Nanobody mutations at an Immunity 22 family protein interface

A threonine in a surface loop of the target, an Immunity 22 family protein, is where the starting nanobody's binding loops, CDR1, CDR2 and CDR3, converge. Around it lies a mixture of acidic and hydrophobic side chains. All structures here are predicted, and the changes in binding are computed from them, not measured.

Target sequence: MEVHGMVSIWFGNMQTQDQLDTYIDVTYDEEGDSIPARFFVDFNIDMIDVDEDFIEKEVLEEASDDISMLLTGCSYDDKILSRIKEVVKLNKSYNSIVLIYNFQYDNSVSNCEGFNFVTATSYL

Starting nanobody: EVQLVESGGGLVQAGGSLRLFCAASGFTFSDYTMAWLRQAPGKRREWVALIFTSGSTSYADSVKDRFTISRDNAKNTVSLQMNSLKPEDTAIYFCARYAFGGGRLWGQGTQVTVSS

This is the structural model for those sequences.
Amino acid sequence: MEVHGMVSIWFGNMQTQDQLDTYIDVTYDEEGDSIPARFFVDFNIDMIDVDEDFIEKEVLEEASDDISMLLTGCSYDDKILSRIKEVVKLNKSYNSIVLIYNFQYDNSVSNCEGFNFVTATSYL
Amino acid sequence: EVQLVESGGGLVQAGGSLRLFCAASGFTFSDYTMAWLRQAPGKRREWVALIFTSGSTSYADSVKDRFTISRDNAKNTVSLQMNSLKPEDTAIYFCARYAFGGGRLWGQGTQVTVSS
């Protein structure tokens, strides 16, 4: 659901940035029709609710179980971290991060293909 | 060309203090969250202190209340004041620039050795 001021956050594991980009970036077939990126199919996300310009993603060189290591450098990082670092505790390490701004994920799929939905929070 | 150059490391006795500096060039410094990380022999690199674009700071529990990160956007520098140093603070200390989409970049590091 498109919700201004909310950010939805996933952590996962990928070997390369190119793999994450392929997982999330929309592509087109030979007839010019869009092919939904696999991430949105896997998490049952309707692309009408998402603005592609409001997606941030990154693959880190080293996996971490520390939310500050995972999220530092994203847009509004100090506000997002201040809201979640004492509430969200990770039980494993991740190297891959996906944020979708102005979108509140409904948690209909909690994990798929090595990605876990972590939380949605305010970044304002 | 992006460069991060750390300095100020050295040998110090336990309980002593050091101040590290990082000179940044080749990018719009004020747009980036900056960090100090460290790596001790045989251990993983760990973050030590963060300073956000807002000027807000965050510290790892192991250094909280002993270390202070600061930035000077006019001079493009980040510094780390380290007080009450312990032998377990012995490490190579790295200055880092954090950004999604641009990756994480860090310098060559500066050695800090704390003798008991």

Residues are numbered sequentially along each chain, without an antibody numbering scheme. That threonine, target Thr72, touches binder Thr33, Leu50 and Tyr98. The binder's CDR3 extends toward target Glu56, Glu58 and Gly73, its CDR2 faces target Asp77, Asp78, Leu81 and Lys85, and its framework Trp47 rests on target Asp66, Ser68 and Met69. Every mutation is in the binder, and each candidate is made from and compared with the running best, initially the starting design.

What does S58D+G103Q do? It is predicted to bind more tightly and becomes the running best. In CDR2, the hydrogen bond from Ser58 to target Lys85 becomes a salt bridge from Asp58. CDR3 position 103 only grazes target Glu58 before and after, but neighboring binder Gly102 gains a backbone hydrogen bond to that glutamate. Either the charge pairing or the backbone bond could account for the gain.

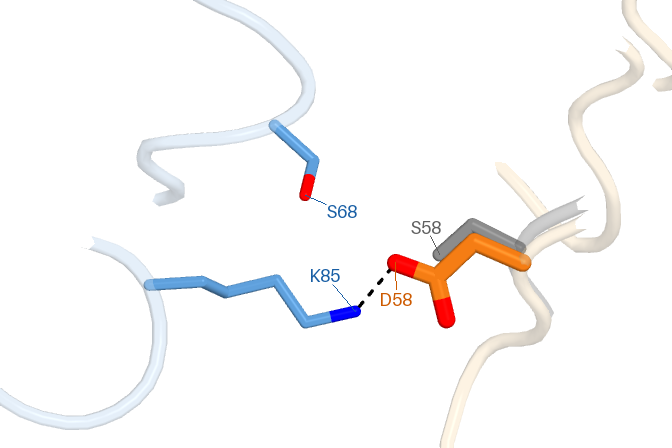
S58D near target Ser68 and Lys85, with the old side chain gray, the new one orange and target residues blue. Only one of the repeated predictions is pictured each time, with dashes for its possible hydrogen bonds; the text goes by what most predictions agree on, which may be fewer bonds.

How does Y98R+Q103G fare? This candidate is predicted to bind far more weakly. Binder Tyr98 lies against target Thr72, whereas Arg98 forms a salt bridge with target Glu56 and a hydrogen bond to the backbone of target Gly73. The nanobody sits differently, with its Gly103 just brushing target Gln17 and Lys57. The new polar contacts apparently cannot make up for the original fit.

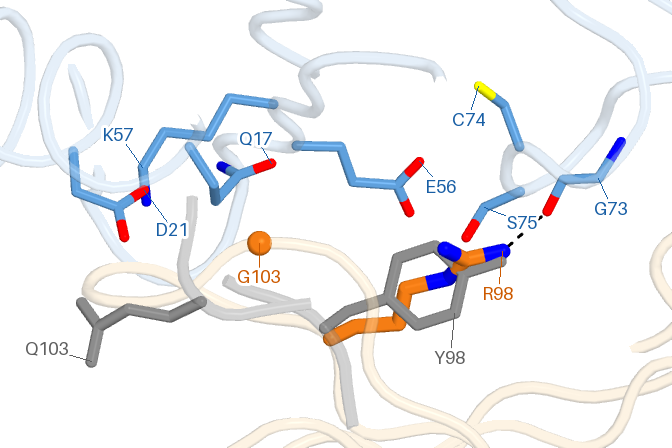
Y98R+Q103G near target Gln17, Glu56, Lys57 and Gly73, with the old binder overlaid on the new pose.

What follows from G101I+G102Q? The pair is expected to hurt badly. Both CDR3 glycines make backbone hydrogen bonds to target Glu58, and the variant has no reliable predicted placement. Glycine allows tight turns and close approach, which larger residues may prevent here.

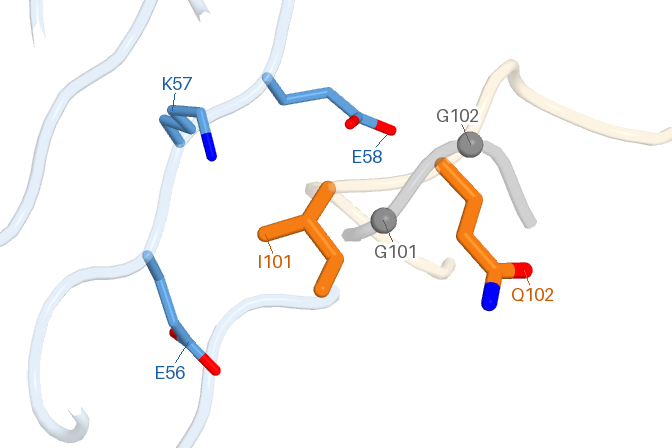
G101I+G102Q overlaid on the earlier pose, beside target Glu56, Lys57 and Glu58.

What about F100R+G101I? It is predicted to destabilize the complex greatly. Binder Phe100 nestles among target Leu71, Cys74, Ile97, Leu99 and the Glu56 to Glu58 strand, while its backbone bonds to that of target Gly73. The variant's contacts are uncertain. Arginine probably suits this partly hydrophobic pocket poorly, although replacing binder Gly101 may also contribute.

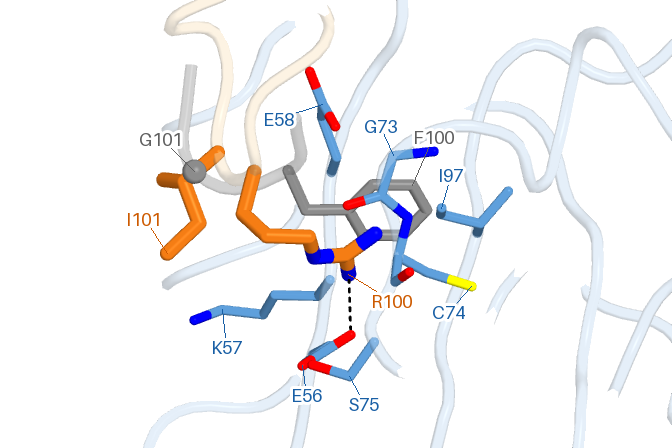
F100R+G101I with target Glu56, Glu58, Gly73, Cys74 and Ile97.

Does D58M+Q103G change anything? Predicted binding is about the same, and the running best stays. Binder Met58 trades the salt bridge for packing against target Leu81 and Lys85. Binder position 103 still only skims target Glu58, and binder Gly102 loses its bond to that residue. Nonpolar contact with the helix may offset the lost polar interactions.

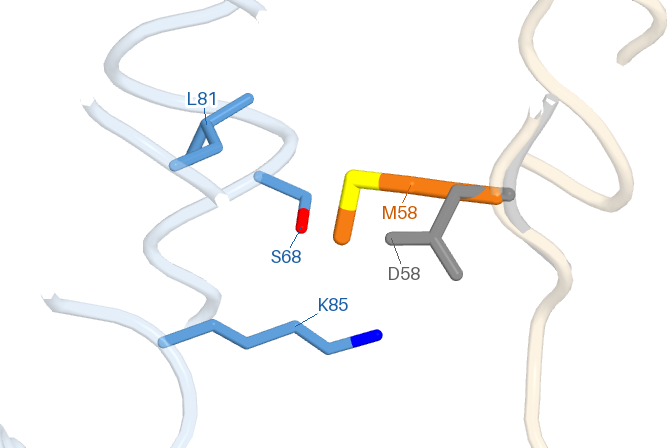
D58M beside target Ser68, Leu81 and Lys85.

What is the effect of A99H+Q103Y? The nanobody is predicted to bind much more weakly. Its Ala99 lightly touches target Glu58 and Gly73, and its Gln103 lightly touches the same glutamate. Such faint contacts do not explain the loss, and the variant cannot be placed with confidence. The new rings might crowd or reshape CDR3.

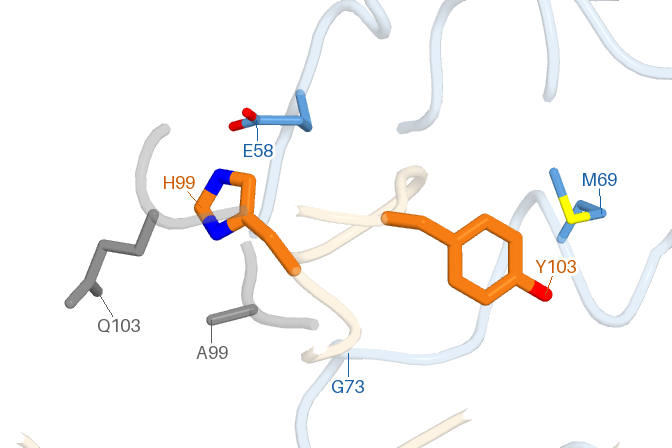
A99H+Q103Y near target Glu58, Met69 and Gly73.

How does Y98P+F100S compare? It is expected to hurt severely, and no dependable arrangement of the complex emerges. The binder gives up both the ring on target Thr72 and the ring in the pocket by target Leu71 and Ile97. Serine is probably too small to fill that space, and proline may distort the start of CDR3.

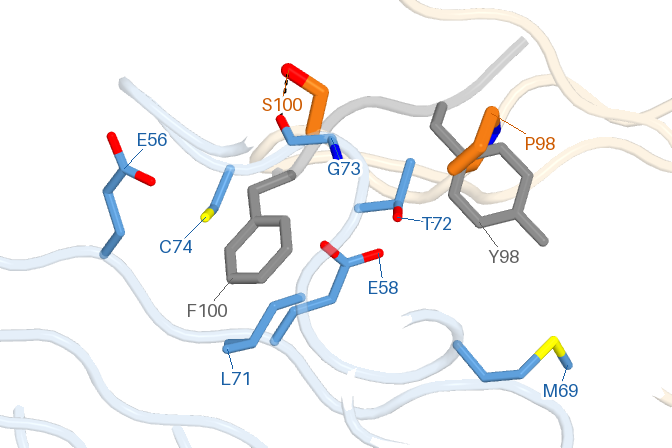
Y98P+F100S with target Met69, Leu71, Thr72 and Gly73.

What happens with D58Y+Y98S? The complex is predicted to be strongly destabilized. The mutations remove the charge that pairs with target Lys85 and the ring that covers target Thr72. What replaces those contacts is unclear, and either loss could matter.

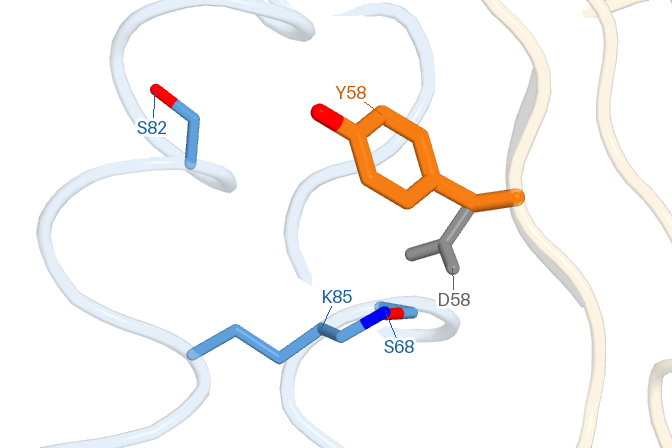
D58Y overlaid on the earlier pose, near target Ser68, Ser82 and Lys85.

Where does F52L+S54A lead? This candidate is predicted to bind far more weakly. In CDR2, Phe52 lies across target Asp77, Asp78 and Leu81, while Ser54 hydrogen-bonds to target Asp78. The new geometry is unresolved, but leucine lacks a broad flat face and alanine lacks a hydroxyl, so the hold on this helix plausibly loosens.

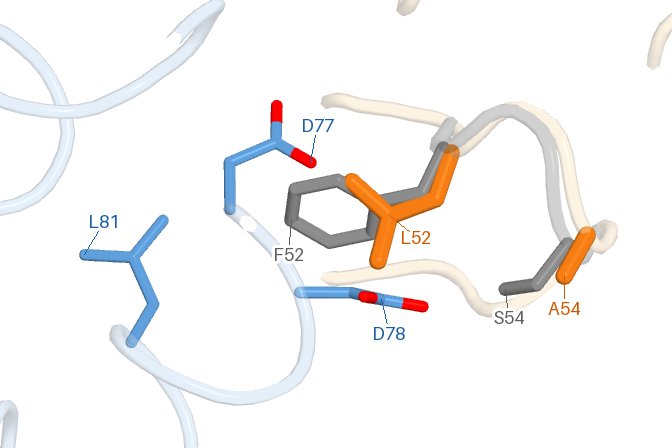
F52L+S54A overlaid on the earlier pose, against target Asp77, Asp78 and Leu81.

What does T33V+F52Y do? Both mutations are conservative, yet together they are expected to hurt greatly, leaving no trustworthy pose. In CDR1, Thr33 touches target Thr72 and hydrogen-bonds to target Asp77. Valine keeps its shape without its hydroxyl, while binder Tyr52 adds a hydroxyl that may not fit by target Asp77, Asp78 and Leu81. Their effects cannot be separated.

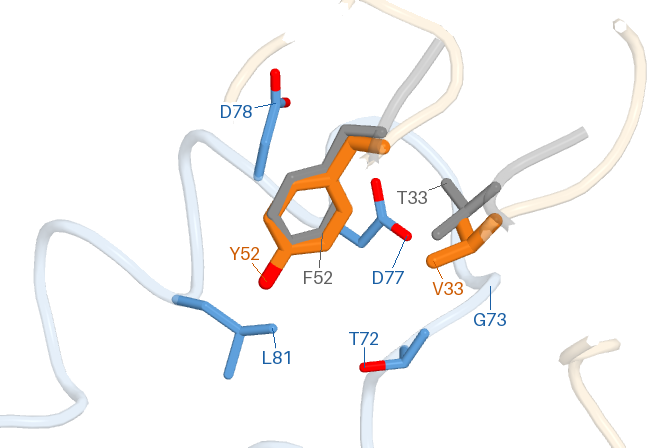
T33V+F52Y with target Thr72, Asp77, Asp78 and Leu81.

How does D58E+F100E turn out? It is predicted to destabilize the complex sharply. Glutamate at binder position 58 keeps the charge that pairs with target Lys85, though the variant's contacts are unknown. The likelier culprit is F100E, which would put a negative charge into a partly hydrophobic pocket edged by target Glu56 and Glu58.

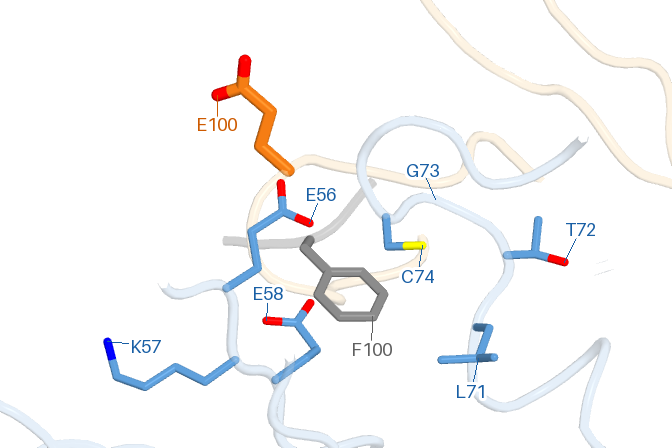
F100E overlaid on the earlier pose, among target Glu56, Lys57, Glu58 and Leu71.

What comes of F52L+F100A? The variant is predicted to bind much more weakly and finds no convincing position on the target. It loses the CDR2 ring beside target Leu81 and the CDR3 ring beside target Leu71. Smaller hydrophobic side chains probably leave gaps, though the share of each mutation is unknown.

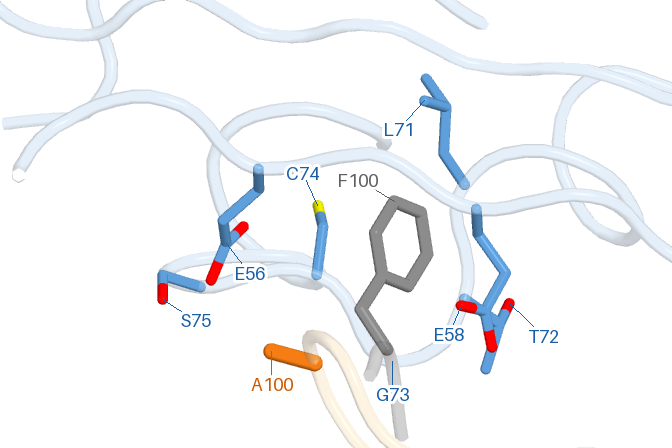
F100A overlaid on the earlier pose, near target Glu56, Glu58, Leu71 and Cys74.

What about S54G+Y98S? It is expected to hurt. The nanobody shifts to a different pose, where its Gly54 has no lasting contact in place of serine's bond to target Asp78. Binder Ser98 merely brushes target Ser75, whereas tyrosine rests on target Thr72. Trimming both side chains may remove support for the original orientation.

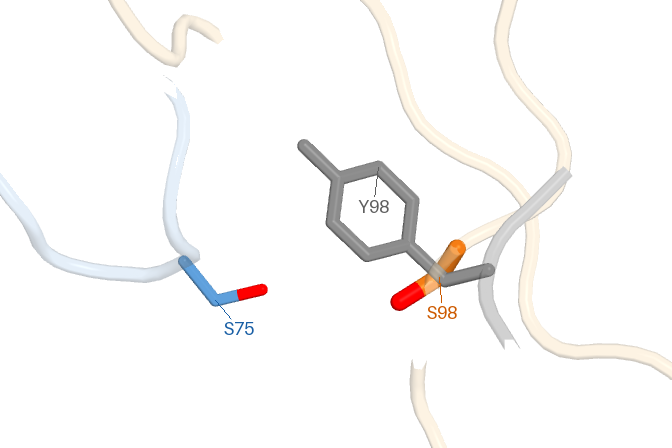
Y98S near target Ser75, with the old binder overlaid on the new pose.

How does F100R+R104F fare? A large destabilization is predicted. Binder Phe100 fills the pocket and binder Arg104 leans on target Leu60, but with the two swapped, the contacts cannot be assigned reliably. CDR3 keeps its composition and net charge, which suggests that the placement of ring and charge is what matters.

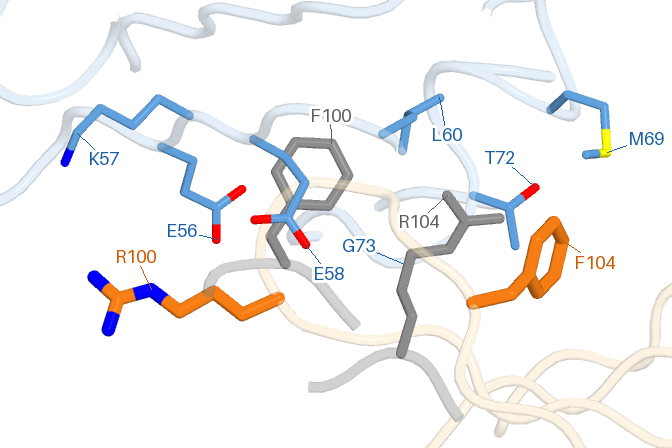
F100R+R104F overlaid on the earlier pose, with target Glu56, Glu58, Leu60 and Met69.

What is the effect of G101H+R104Y? This candidate is predicted to bind far more weakly. Binder His101 keeps the backbone bond to target Glu58. Binder Tyr104 retains contact with target Leu60, adds packing on target Glu58 and hydrogen-bonds to the backbone of target Thr72. These contacts do not explain the result. Losing glycine's flexibility, or arginine's charge near an acidic surface, might.

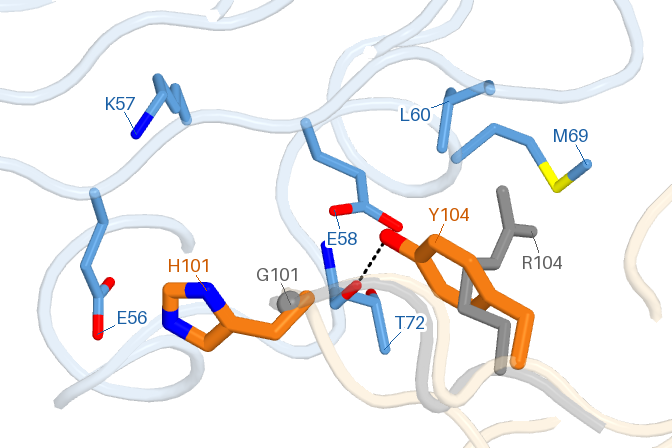
G101H+R104Y beside target Glu58, Leu60, Met69 and Thr72.

What happens with L50M+A99P? The pair is expected to hurt considerably, and the binding orientation becomes uncertain. Binder Leu50 only grazes target Ser68 and Thr72 in the running best, as binder Ala99 does target Glu58 and Gly73. With so little direct contact to lose, one possible cause is that proline bends the backbone just before binder Phe100.

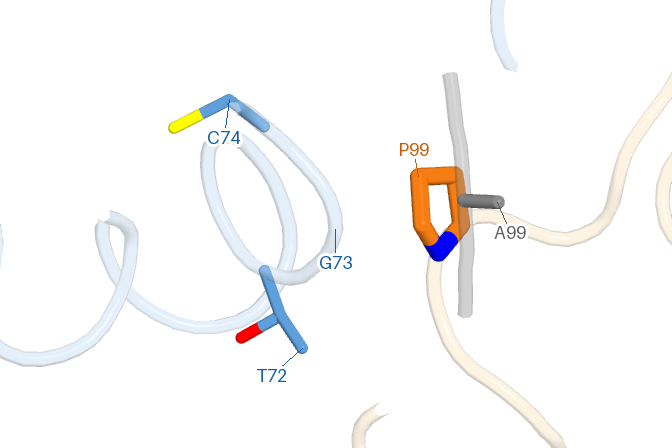
A99P overlaid on the earlier pose, near target Thr72, Gly73 and Cys74.

How does Y98F+R104F compare? It is predicted to bind much more weakly, with no well-defined pose. Y98F removes only a hydroxyl from the ring on target Thr72, while R104F replaces the flexible, charged side chain on target Leu60. The latter is the larger chemical change, but this candidate alone cannot assign the blame.

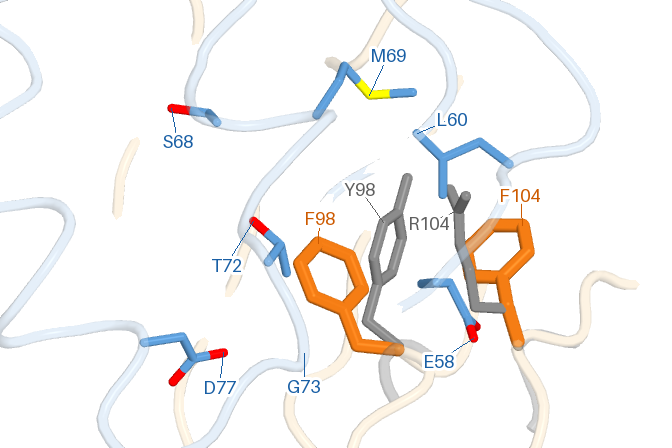
Y98F+R104F overlaid on the earlier pose, with target Glu58, Leu60, Met69 and Thr72.

What does S56N+Y98F do? It is predicted to bind far more tightly and becomes the running best. In CDR2, Ser56 scarcely reaches target Asp78, whereas the longer Asn56 packs against it and forms a hydrogen bond. Binder Phe98 keeps the contact with target Thr72 and adds target Met69, whose nonpolar side chain may prefer a ring without a hydroxyl. Neither mutation is isolated, although the result casts further suspicion on R104F in the previous candidate.

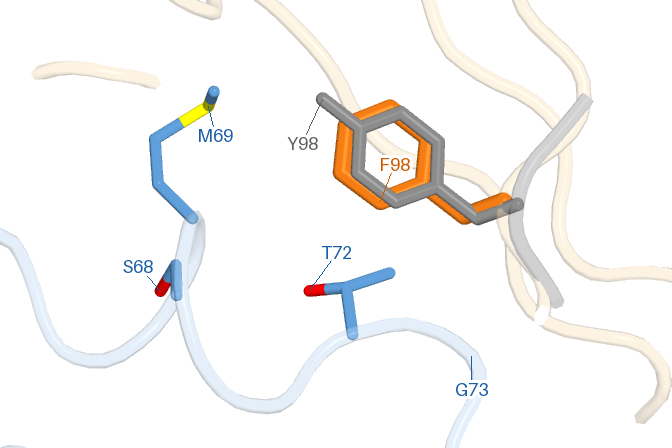
Y98F beside target Ser68, Met69, Thr72 and Gly73.

What follows from L50M+F98P? It is predicted to destabilize the complex greatly. Binder Met50 settles against target Ser68 and Thr72, which leucine only skims. However, binder Pro98 touches target Thr72 without reaching Met69, and binder Arg104 loses its hydrogen bond to that methionine's backbone. The missing ring and a constrained CDR3 probably outweigh any benefit from the added packing.

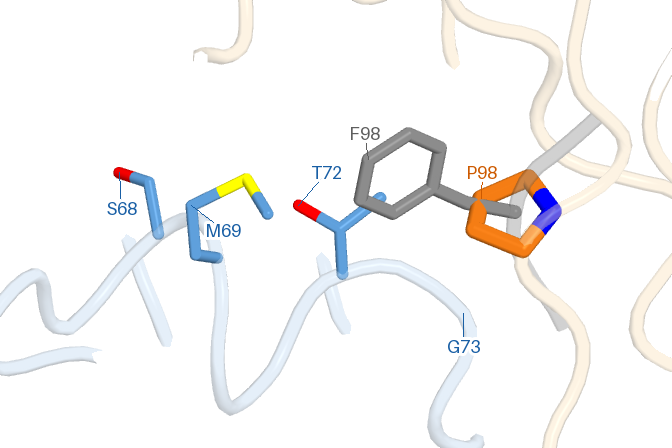
F98P near target Ser68, Met69, Thr72 and Gly73.

The best design overall carries S56N+S58D+Y98F+G103Q. It has a confidently modelled interface and is predicted to bind far more tightly than the starting nanobody.

Final nanobody: EVQLVESGGGLVQAGGSLRLFCAASGFTFSDYTMAWLRQAPGKRREWVALIFTSGNTDYADSVKDRFTISRDNAKNTVSLQMNSLKPEDTAIYFCARFAFGGQRLWGQGTQVTVSS

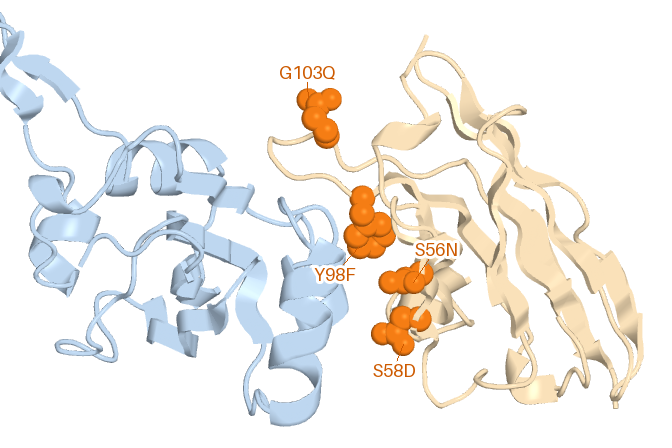
The whole final complex, with the target pale blue, the binder pale orange and side chains that differ from the start as orange spheres.

The predictions favor a binder that brings aromatic rings to this target's hydrophobic patches and polar partners to the charges around them. In CDR3, that means Phe100 in the pocket by target Leu71, Cys74, Ile97 and Leu99, and Phe98 against target Met69 and Thr72. Binder Gly101 and Gly102 offer their backbones to target Glu58, while binder Arg104 lies on target Leu60 and bonds to the backbone of target Met69 and Thr72. Framework Leu37 and Trp47 also pack against target Met69.

Along the helix, the favored binder has Phe52 against target Leu81, with hydrogen-bonding side chains at Thr33 for target Asp77 and at Ser54 and Asn56 for target Asp78. Binder Asp58 pairs with target Lys85, although methionine appears to be tolerated in its place.

Because the mutations come in pairs, advice about any single position is an inference. The predictions disfavor candidates that shrink or charge binder position 100, remove the ring at 98, put proline or histidine at 99, enlarge the glycines at 101 and 102, replace Phe52, or exchange Arg104 for an aromatic residue.